# Tuning an antibody against a helical bacterial protein

The binder covered a mostly helical surface of a bacterial protein annotated as an isopropylmalate/homocitrate/citramalate synthase, possibly a single domain of it. On this surface, acidic side chains, glutamines and an arginine lay among hydrophobic patches.

Target sequence: MTSDGTRSPMQGHSQFHGPDWTPQRVAFHQNLEEFADRVGLIVGLQSNGKVSQEKAFEQIKDMWKSLKVSRNDLLH

Starting antibody Fv: VH: QVQLVQSGAEVKKPGASVKVSCKASGYSFTIYAMSWVRQAPGQGLEWMGWIDPLTGKISYNQKLQGRVTMTTDTSTSTAYMELRSLRSDDTAVYYCARGGFQYSGSPNYWGQGTLVTVSS VL: DIVMTQSPDSLAVSLGERATINCKSSQSIVDSKYGVNLLTWYQQKPGQPPKLLIYWNVIRHSGVPDRFSGSGSGTDFTLTISSLQAEDVAVYYCQSTLNGIYTFGQGTKLEIK

Predicted starting complex, target first:
């Protein structure tokens, strides 16, 4: 494996797993992916009529509050 | 604030069952998984399983599989753990604990614990 | 099944001194997707539920003092308290969350010498 230390921060999704990330940034990236996955599950429940649109919004809002705390703890 | 309030202490005979409740408040109950952890007197922590109300998935500690059932009631925001065929070595404090996705599911909110005593 | 083994079972450390608690897993607990160690440390005081200290081996939970740190990788992990305080007297547990199976170490009792 040759050195490739000149990659731009704008390069694809391989950048968000790069060697320059602190453990805090890796943890926050995992939290973003889990947030997105669970939002998708909530939307699926709403689409299948198991959760109202109003309830889905409240659930996503609760998860956003958790993500916001995570950002404050990990990206500062 | 997130709170987990458990049912009161229980005294049971060997062979009976126990069902411990955990009433959750301060968050959207269905979007976070709930774990159950027990601790025998003077002993360490033992994970019993988790249940994820959002997906319906459940994972049990293999050593307890067949004796433990975890359920939830979303209308009352309550999780339940039932342990059957009780033995004296099931005497322990039983905790419910909620994790968060930001901790890889590791619990960071714990109930007060429920002492279950199994004696003949 | 993953076995988590802590050492020592107990230790006594003078106030202001460094305390070191080790945890070894029977297999690697690295998350293949993110390449992070799925290790969590808890503190438990008598009559209380456990308290989350450190997750992903190195991330201090909100409100945990800077004197607590985690290190190690793969199968060998260490919790370090750089300058022991009286309120740090407790039992400490490591935990793996690999594959959604939570496994605790047997615990390490920390006392003031």
């Amino acid at each position: 494996m040759t050195s490739d230390g000149t990659r731009s921060p704008m390069q694809g999704h391989s950048q968000f797993h790069g060697p320059d990330w602190t453990p805090q940034r890796v943890a926050f990236h995992q939290n973003l992916e889990e947030f997105a996955d669970r939002v998708g599950l909530i939307v699926g429940l709403q689409s299948n009529g198991k959760v109202s649109q109003e309830k889905a919004f409240e659930q996503i809002k609760d998860m956003w509050k958790s993500l916001k705390v995570s950002r404050n703890d990990l990206l500062h | 604030q997130v709170q987990l309030v458990q049912s009161g202490a229980e005294v049971k005979k060997p062979g009976a069952s126990v069902k411990v409740s955990c009433k959750a408040s301060g968050y959207s109950f269905t979007i976070y998984a709930m774990s159950w952890v027990r601790q025998a007197p003077g002993q360490g922590l033992e994970w019993m399983g988790w249940i994820d109300p959002l997906t319906g998935k459940i994972s049990y500690n293999q050593k307890l599989q067949g004796r433990v059932t975890m359920t939830t009631d979303t209308s009352t925001s309550t999780a339940y753990m039932e342990l059957r065929s009780l033995r004296s070595d099931d005497t322990a404090v039983y905790y419910c604990a909620r994790g968060g996705f930001q901790y890889s599911g590791s619990p960071n909110y714990w109930g007060q614990g429920t002492l279950v005593t199994v004696s003949s | 099944d993953i076995v988590m083994t802590q050492s020592p079972d107990s230790l006594a450390v003078s106030l202001g001194e460094r305390a070191t608690i080790n945890c070894k897993s029977s297999q690697s607990i690295v998350d293949s997707k993110y390449g992070v160690n799925l290790l969590t440390w808890y503190q438990q005081k008598p009559g209380q539920p456990p308290k989350l200290l450190i997750y992903w081996n190195v991330i201090r939970h909100s409100g945990v003092p800077d004197r607590f740190s985690g290190s190690g990788s793969g199968t060998d992990f260490t919790l370090t308290i750089s300058s022991l305080q009286a309120e740090d007297v407790a039992v400490y547990y490591c935990q793996s969350t690999l594959n959604g199976i939570y496994t605790f170490g047997q615990g390490t009792k920390l006392e003031i010498k």

Nothing was measured in a laboratory: every structure and every effect came from computational prediction. Binder residues are marked VH or VL, and unmarked residues belong to the target. Numbering is sequential along each chain and follows no antibody scheme. Each trial altered the running best, initially the starting design.

## Trial 1

VH I31Y/S104R was combined with VL I59L. In CDR-H1, VH I31 had rested against Q59, D62 and M63, with a backbone hydrogen bond to R38. VH S104 had grazed Q30, and VL I59 had contacted Q24 and L74.

Predicted binding was about the same, so the changes were not kept. In a shifted pose, the tyrosine met R38, M63 and S66, the leucine met P23 and Q24, and the arginine found no stable partner. Gains and losses may have cancelled.

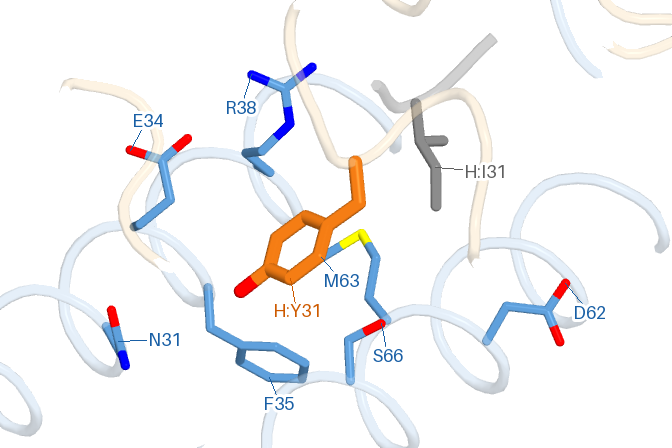
VH I31Y near R38, M63 and S66, with the old side chain gray, the new one orange and target residues blue. Throughout, dashed lines are the polar contacts of just the one model drawn; the text goes by what most predictions agree on, which may be fewer bonds.

## Trial 2

VH Y27K/D52Y came with VL Y34D. VH Y27 had brushed D62, and VH D52 had formed a salt bridge with R38. In CDR-L1, VL Y34 had lain against H29, Q30 and E33, hydrogen bonding to the last.

Predicted binding was far weaker. The pose moved, and although the lysine paired with E58, VH Y52 offered R38 only a hydrogen bond and VL D34 touched only V26. Aspartate probably made a poor substitute for a ring beside acidic E33.

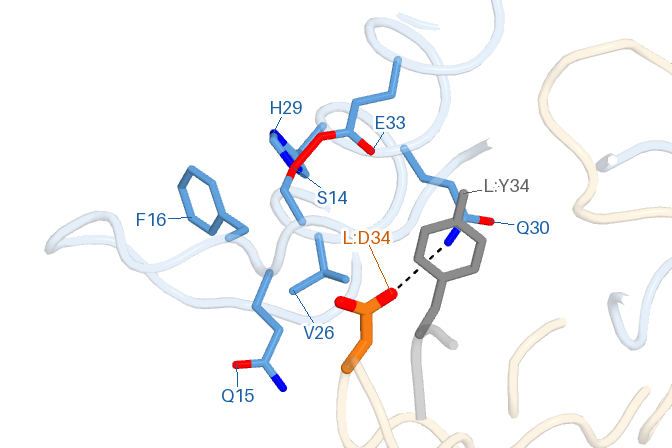
VL Y34D with V26, H29, Q30 and E33.

## Trial 3

VL Y34D was paired this time with VH Y27I/L54S. VH L54, in CDR-H2, had nestled against R38, L41 and I42, while the VH and VL tyrosines had sat by D62 and E33, respectively.

The set was predicted to weaken binding greatly. With the binder displaced, the serine hydrogen bonded to R38 and the aspartate to Q30, while the isoleucine made no lasting contact. Small polar groups apparently could not replace the lost packing.

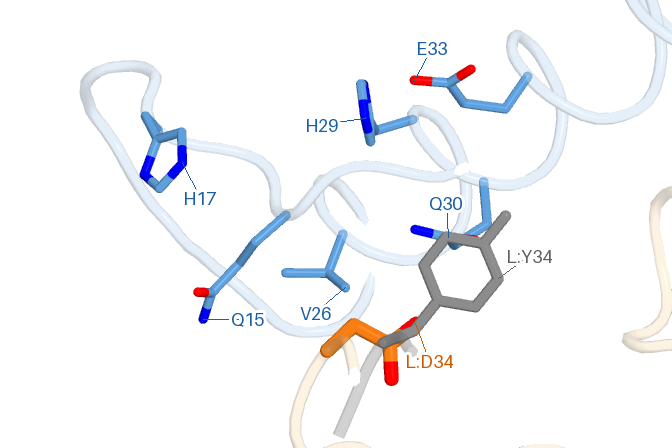
VL Y34D beside H29, Q30 and E33.

## Trial 4

VH L54K and VL Y34K/S62H replaced the leucine on L41 and I42, the tyrosine bonded to E33, and a CDR-L2 serine at the edge of D73.

Predicted binding weakened. In the altered pose, VH K54 lay along L41 and L45, VL K34 met V26 and Q30, and the histidine hydrogen bonded to D73. E33 lost both the tyrosine and its salt bridge with VL K33, which may have outweighed these gains.

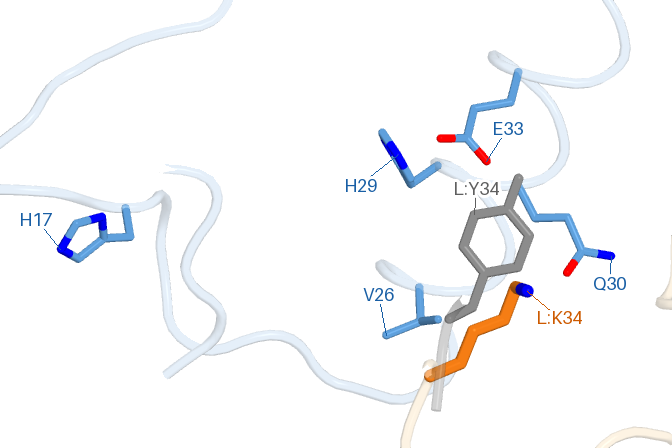
VL Y34K near V26, Q30 and E33.

## Trial 5

VH I31V/F101L was tried with VL G35N. In CDR-H3, VH F101 had contacted N31, E34, F35, S66 and L67. VH I31 had touched Q59, D62 and M63, and VL G35 had no regular partner.

Predicted binding was stronger, and this design became the running best. The valine kept Q59, M63 and the backbone bond to R38, the leucine settled against E34, F35 and M63, and the asparagine stayed free. VL W56 also gained V26. Smaller hydrophobic side chains may have fitted the helices better, though no change was tested alone.

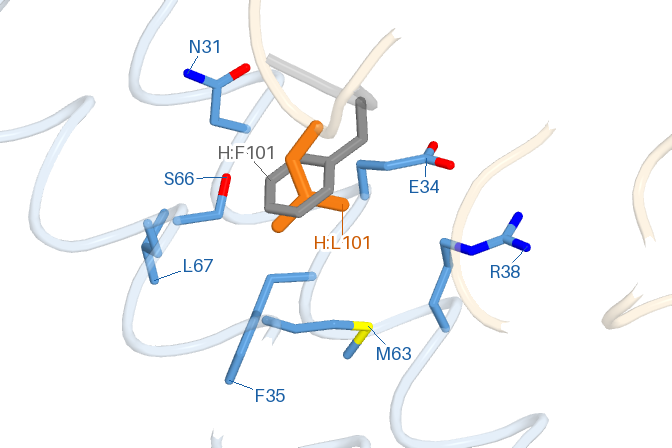
VH F101L among E34, F35, M63 and S66.

## Trial 6

VH V31W accompanied VL K33N/W56L. The valine had sat on Q59 and M63, the lysine had paired with E33, and VL W56 had covered V26, A27 and Q30.

These changes were predicted to weaken binding. VH W31 reached E34, F35, R38 and M63 as the pose shifted, but both new VL residues only skimmed the target. Losing a salt bridge and a broad aromatic contact was a plausible cause.

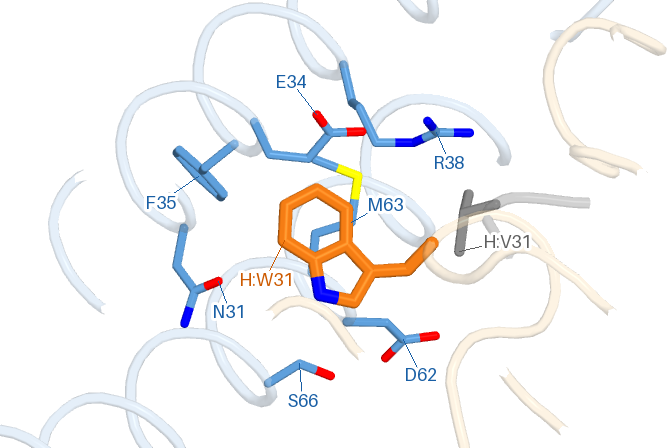
VH V31W with E34, F35, R38 and M63.

## Trial 7

VL K33P/V36I/Y55N changed the lysine paired with E33, a valine lightly touching V26, and a framework tyrosine grazing L74.

Binding was predicted to be weaker. The isoleucine sat more fully on V26, but the proline merely brushed H13, the asparagine had no steady contact, and the pose moved. The missing salt bridge may again have mattered, as may proline's constraint on the loop.

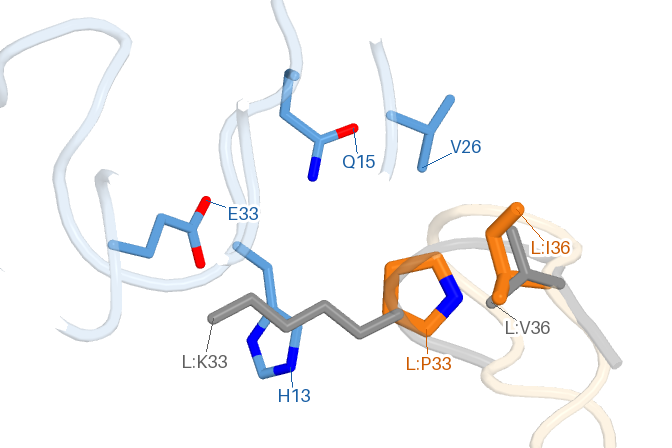
VL K33P/V36I near H13, V26 and E33.

## Trial 8

VH S28N joined VL I59W/S62L. VH S28 had lain against D62 with a backbone hydrogen bond, VL I59 had contacted P23, and VL S62 had just reached D73.

Predicted binding fell sharply. The binder could not be placed reliably on the target, so there were no trustworthy contacts to explain why.

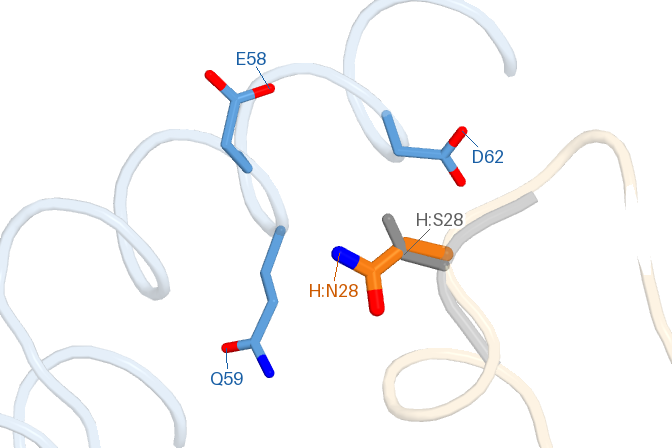
VH S28N with E58, Q59 and D62.

## Trial 9

VH S28N/V31N and VL W56R replaced the serine on D62, the valine on Q59 and M63, and the tryptophan across V26, A27 and Q30.

The result was weaker predicted binding. Yet VH N28 kept the backbone bond to D62, VH N31 added hydrogen bonds to D62 and the Q59 backbone, and the arginine bonded to Q30 and target N31. Polar groups must shed water to make such bonds, and these perhaps did not repay that cost.

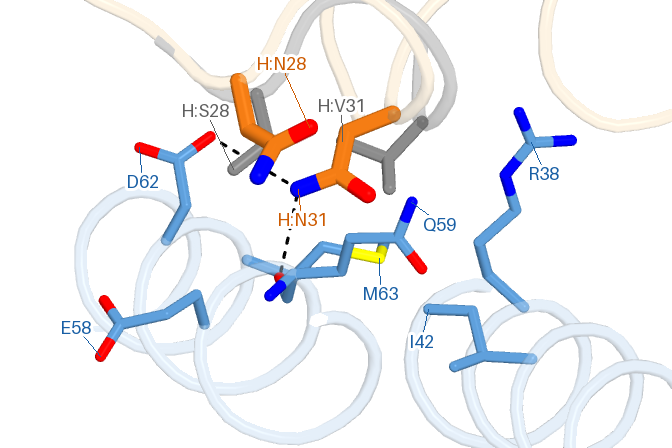
VH S28N/V31N beside R38, Q59, D62 and M63.

## Trial 10

VH Q102F was combined with VL Y34R/V58L. The glutamine had touched S70 and the valine P23, while VL Y34 had spanned F16, V26, Q30 and E33.

Predicted binding was weaker. In a shifted pose, the phenylalanine spread over a patch including E34, F35 and L67, while VH L101 lost E34 and F35, suggesting competition between the neighbours. The arginine paired with E34, but VL K33 lost its bridge to E33 and VL L58 had no stable contact.

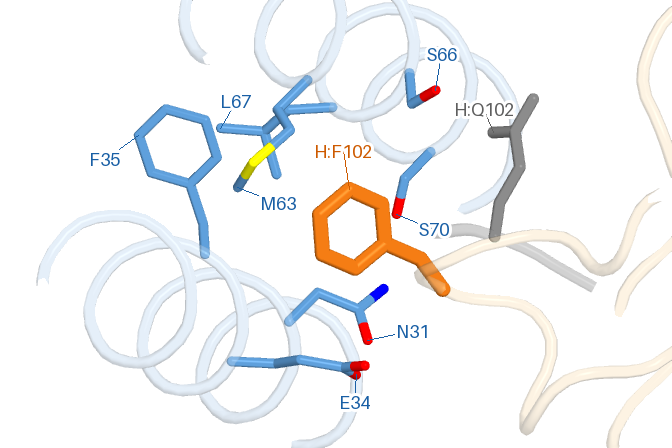
VH Q102F among E34, F35, L67 and S70.

## Trial 11

VH L54Q/L101T came with VL Y34W. VH L54 had contacted R38, L41, I42 and L45, VH L101 had rested on E34, F35 and M63, and VL Y34 had bonded to E33.

A large loss of binding was predicted. The glutamine hydrogen bonded to R38 and Q59, but the threonine held no steady contact. Tryptophan preserved much of the tyrosine's packing without its hydrogen bond. Making both leucines polar probably contributed to the loss.

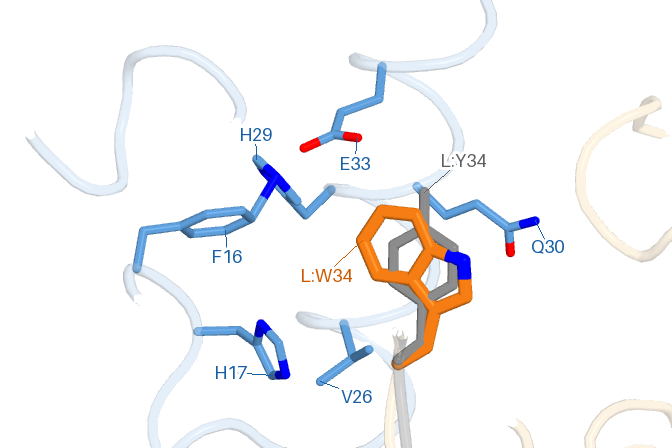
VL Y34W with V26, H29, Q30 and E33.

## Trial 12

VH Y27R/V31I was tried with VL S62E. The tyrosine and serine had made glancing contacts with D62 and D73, respectively, and the valine had sat on Q59 and M63.

The combination was predicted to weaken binding. The arginine only grazed D62 and K65, and the restored isoleucine touched D62 and M63 while VH L101 lost M63. The glutamate lay close to D73, where repulsion between like charges may have hurt.

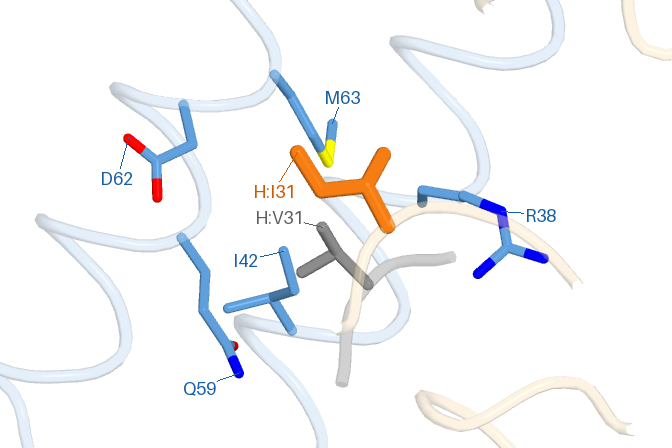
VH V31I near R38, Q59, D62 and M63.

## Trial 13

VH V31A/L101S and VL Y34M replaced the valine and leucine that shared M63, along with the tyrosine bonded to E33.

Predicted binding declined. Alanine and serine scarcely reached the target, and methionine kept V26 and Q30 but not E33. The pose shifted and VL K33 lost its salt bridge. The VH side chains were probably now too short to fill their sites.

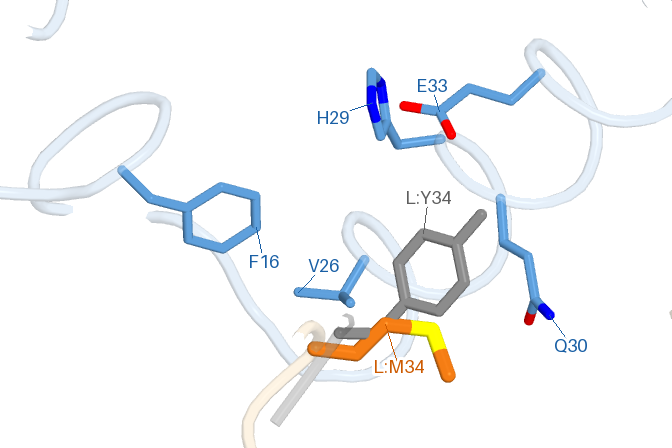
VL Y34M beside F16, V26, Q30 and E33.

## Trial 14

VH S104Y accompanied VL Y55Q/V58P. The serine had brushed Q30, the framework tyrosine had skimmed L74, and the valine had leaned on P23.

Predicted binding came out weaker. VH Y104 hydrogen bonded to R38 and the proline retained P23, while the glutamine found no regular partner. VH L101 lost E34 and F35, so the new bond may have come at the expense of CDR-H3 packing.

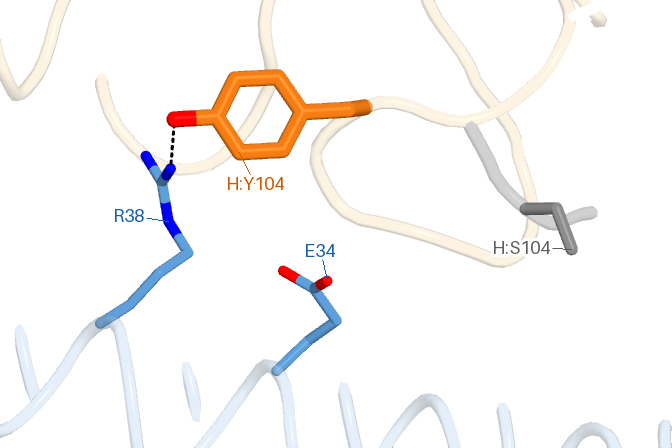
VH S104Y near E34 and R38, with the old binder laid onto the new pose.

## Trial 15

VH T30A/Q102T/G105S changed a threonine hydrogen bonded to Q59, a glutamine against S70, and a glycine without steady target contact.

The set was predicted to strengthen binding and became the running best. The alanine only grazed Q59 and the serine stayed free, but VH T102 rested on Q30 and E34. VH Y32 gained a hydrogen bond to D62 and VL I59 regained Q24, while VL Y34 lost its packing against E33 but kept the hydrogen bond. Better seating of CDR-H3 was one possible reason, although the changes could not be credited separately.

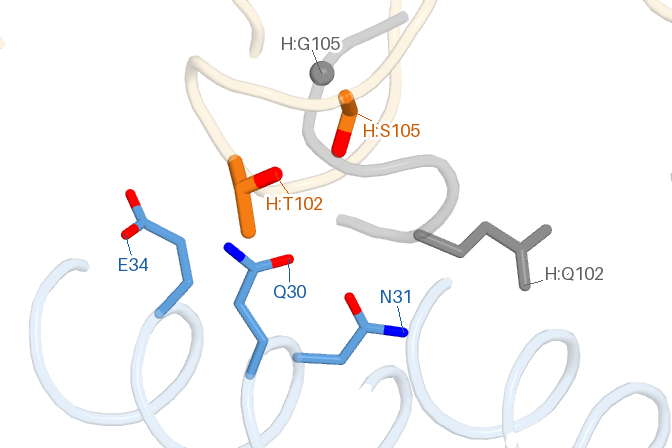
VH Q102T/G105S near Q30, N31 and E34, with the old binder laid onto the new pose.

## What this target wants from a binder

The overall best design combined trials 5 and 15, carrying VH T30A/I31V/F101L/Q102T/G105S and VL G35N. Its predicted binding was stronger than the starting design's, and its interface was modelled with moderate confidence.

Final design: VH: QVQLVQSGAEVKKPGASVKVSCKASGYSFAVYAMSWVRQAPGQGLEWMGWIDPLTGKISYNQKLQGRVTMTTDTSTSTAYMELRSLRSDDTAVYYCARGGLTYSSSPNYWGQGTLVTVSS VL: DIVMTQSPDSLAVSLGERATINCKSSQSIVDSKYNVNLLTWYQQKPGQPPKLLIYWNVIRHSGVPDRFSGSGSGTDFTLTISSLQAEDVAVYYCQSTLNGIYTFGQGTKLEIK

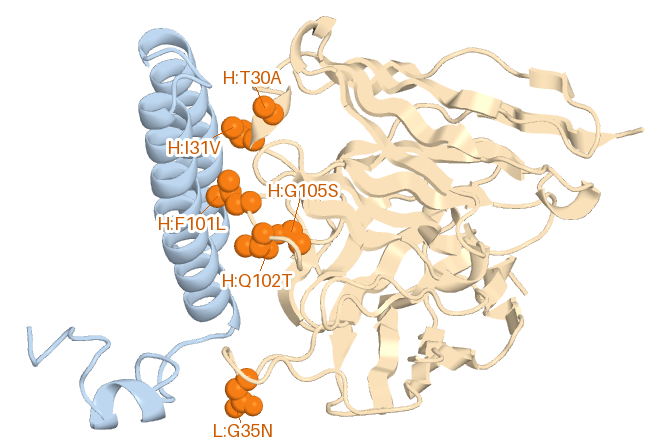
The final complex, with the target pale blue, the binder pale orange and side chains that differ from the start as orange spheres.

Because changes always came in groups, the preferences of single positions remained inferences. In VH, the predictions favored medium-sized hydrophobic side chains: valine at 31 against Q59 and M63, leucine at 54 against R38, L41 and I42, and leucine at 101 against E34 and M63, with a compact threonine at 102. Around them, VH D52 paired with R38, while VH S28 and VH Y32 hydrogen bonded to D62.

In VL, they favored lysine at 33 and tyrosine at 34, both engaging E33, and tryptophan at 56 over V26, A27 and Q30. Every design that replaced one of these had weaker predicted binding. The tyrosine seemed to suit its site by supplying both a ring and a hydrogen bond.

The predictions argued against polar replacements for the VH leucines, an acid beside D73, and bulky CDR-H3 neighbours that might dislodge VH L101. New hydrogen bonds seldom appeared to compensate for lost hydrophobic packing.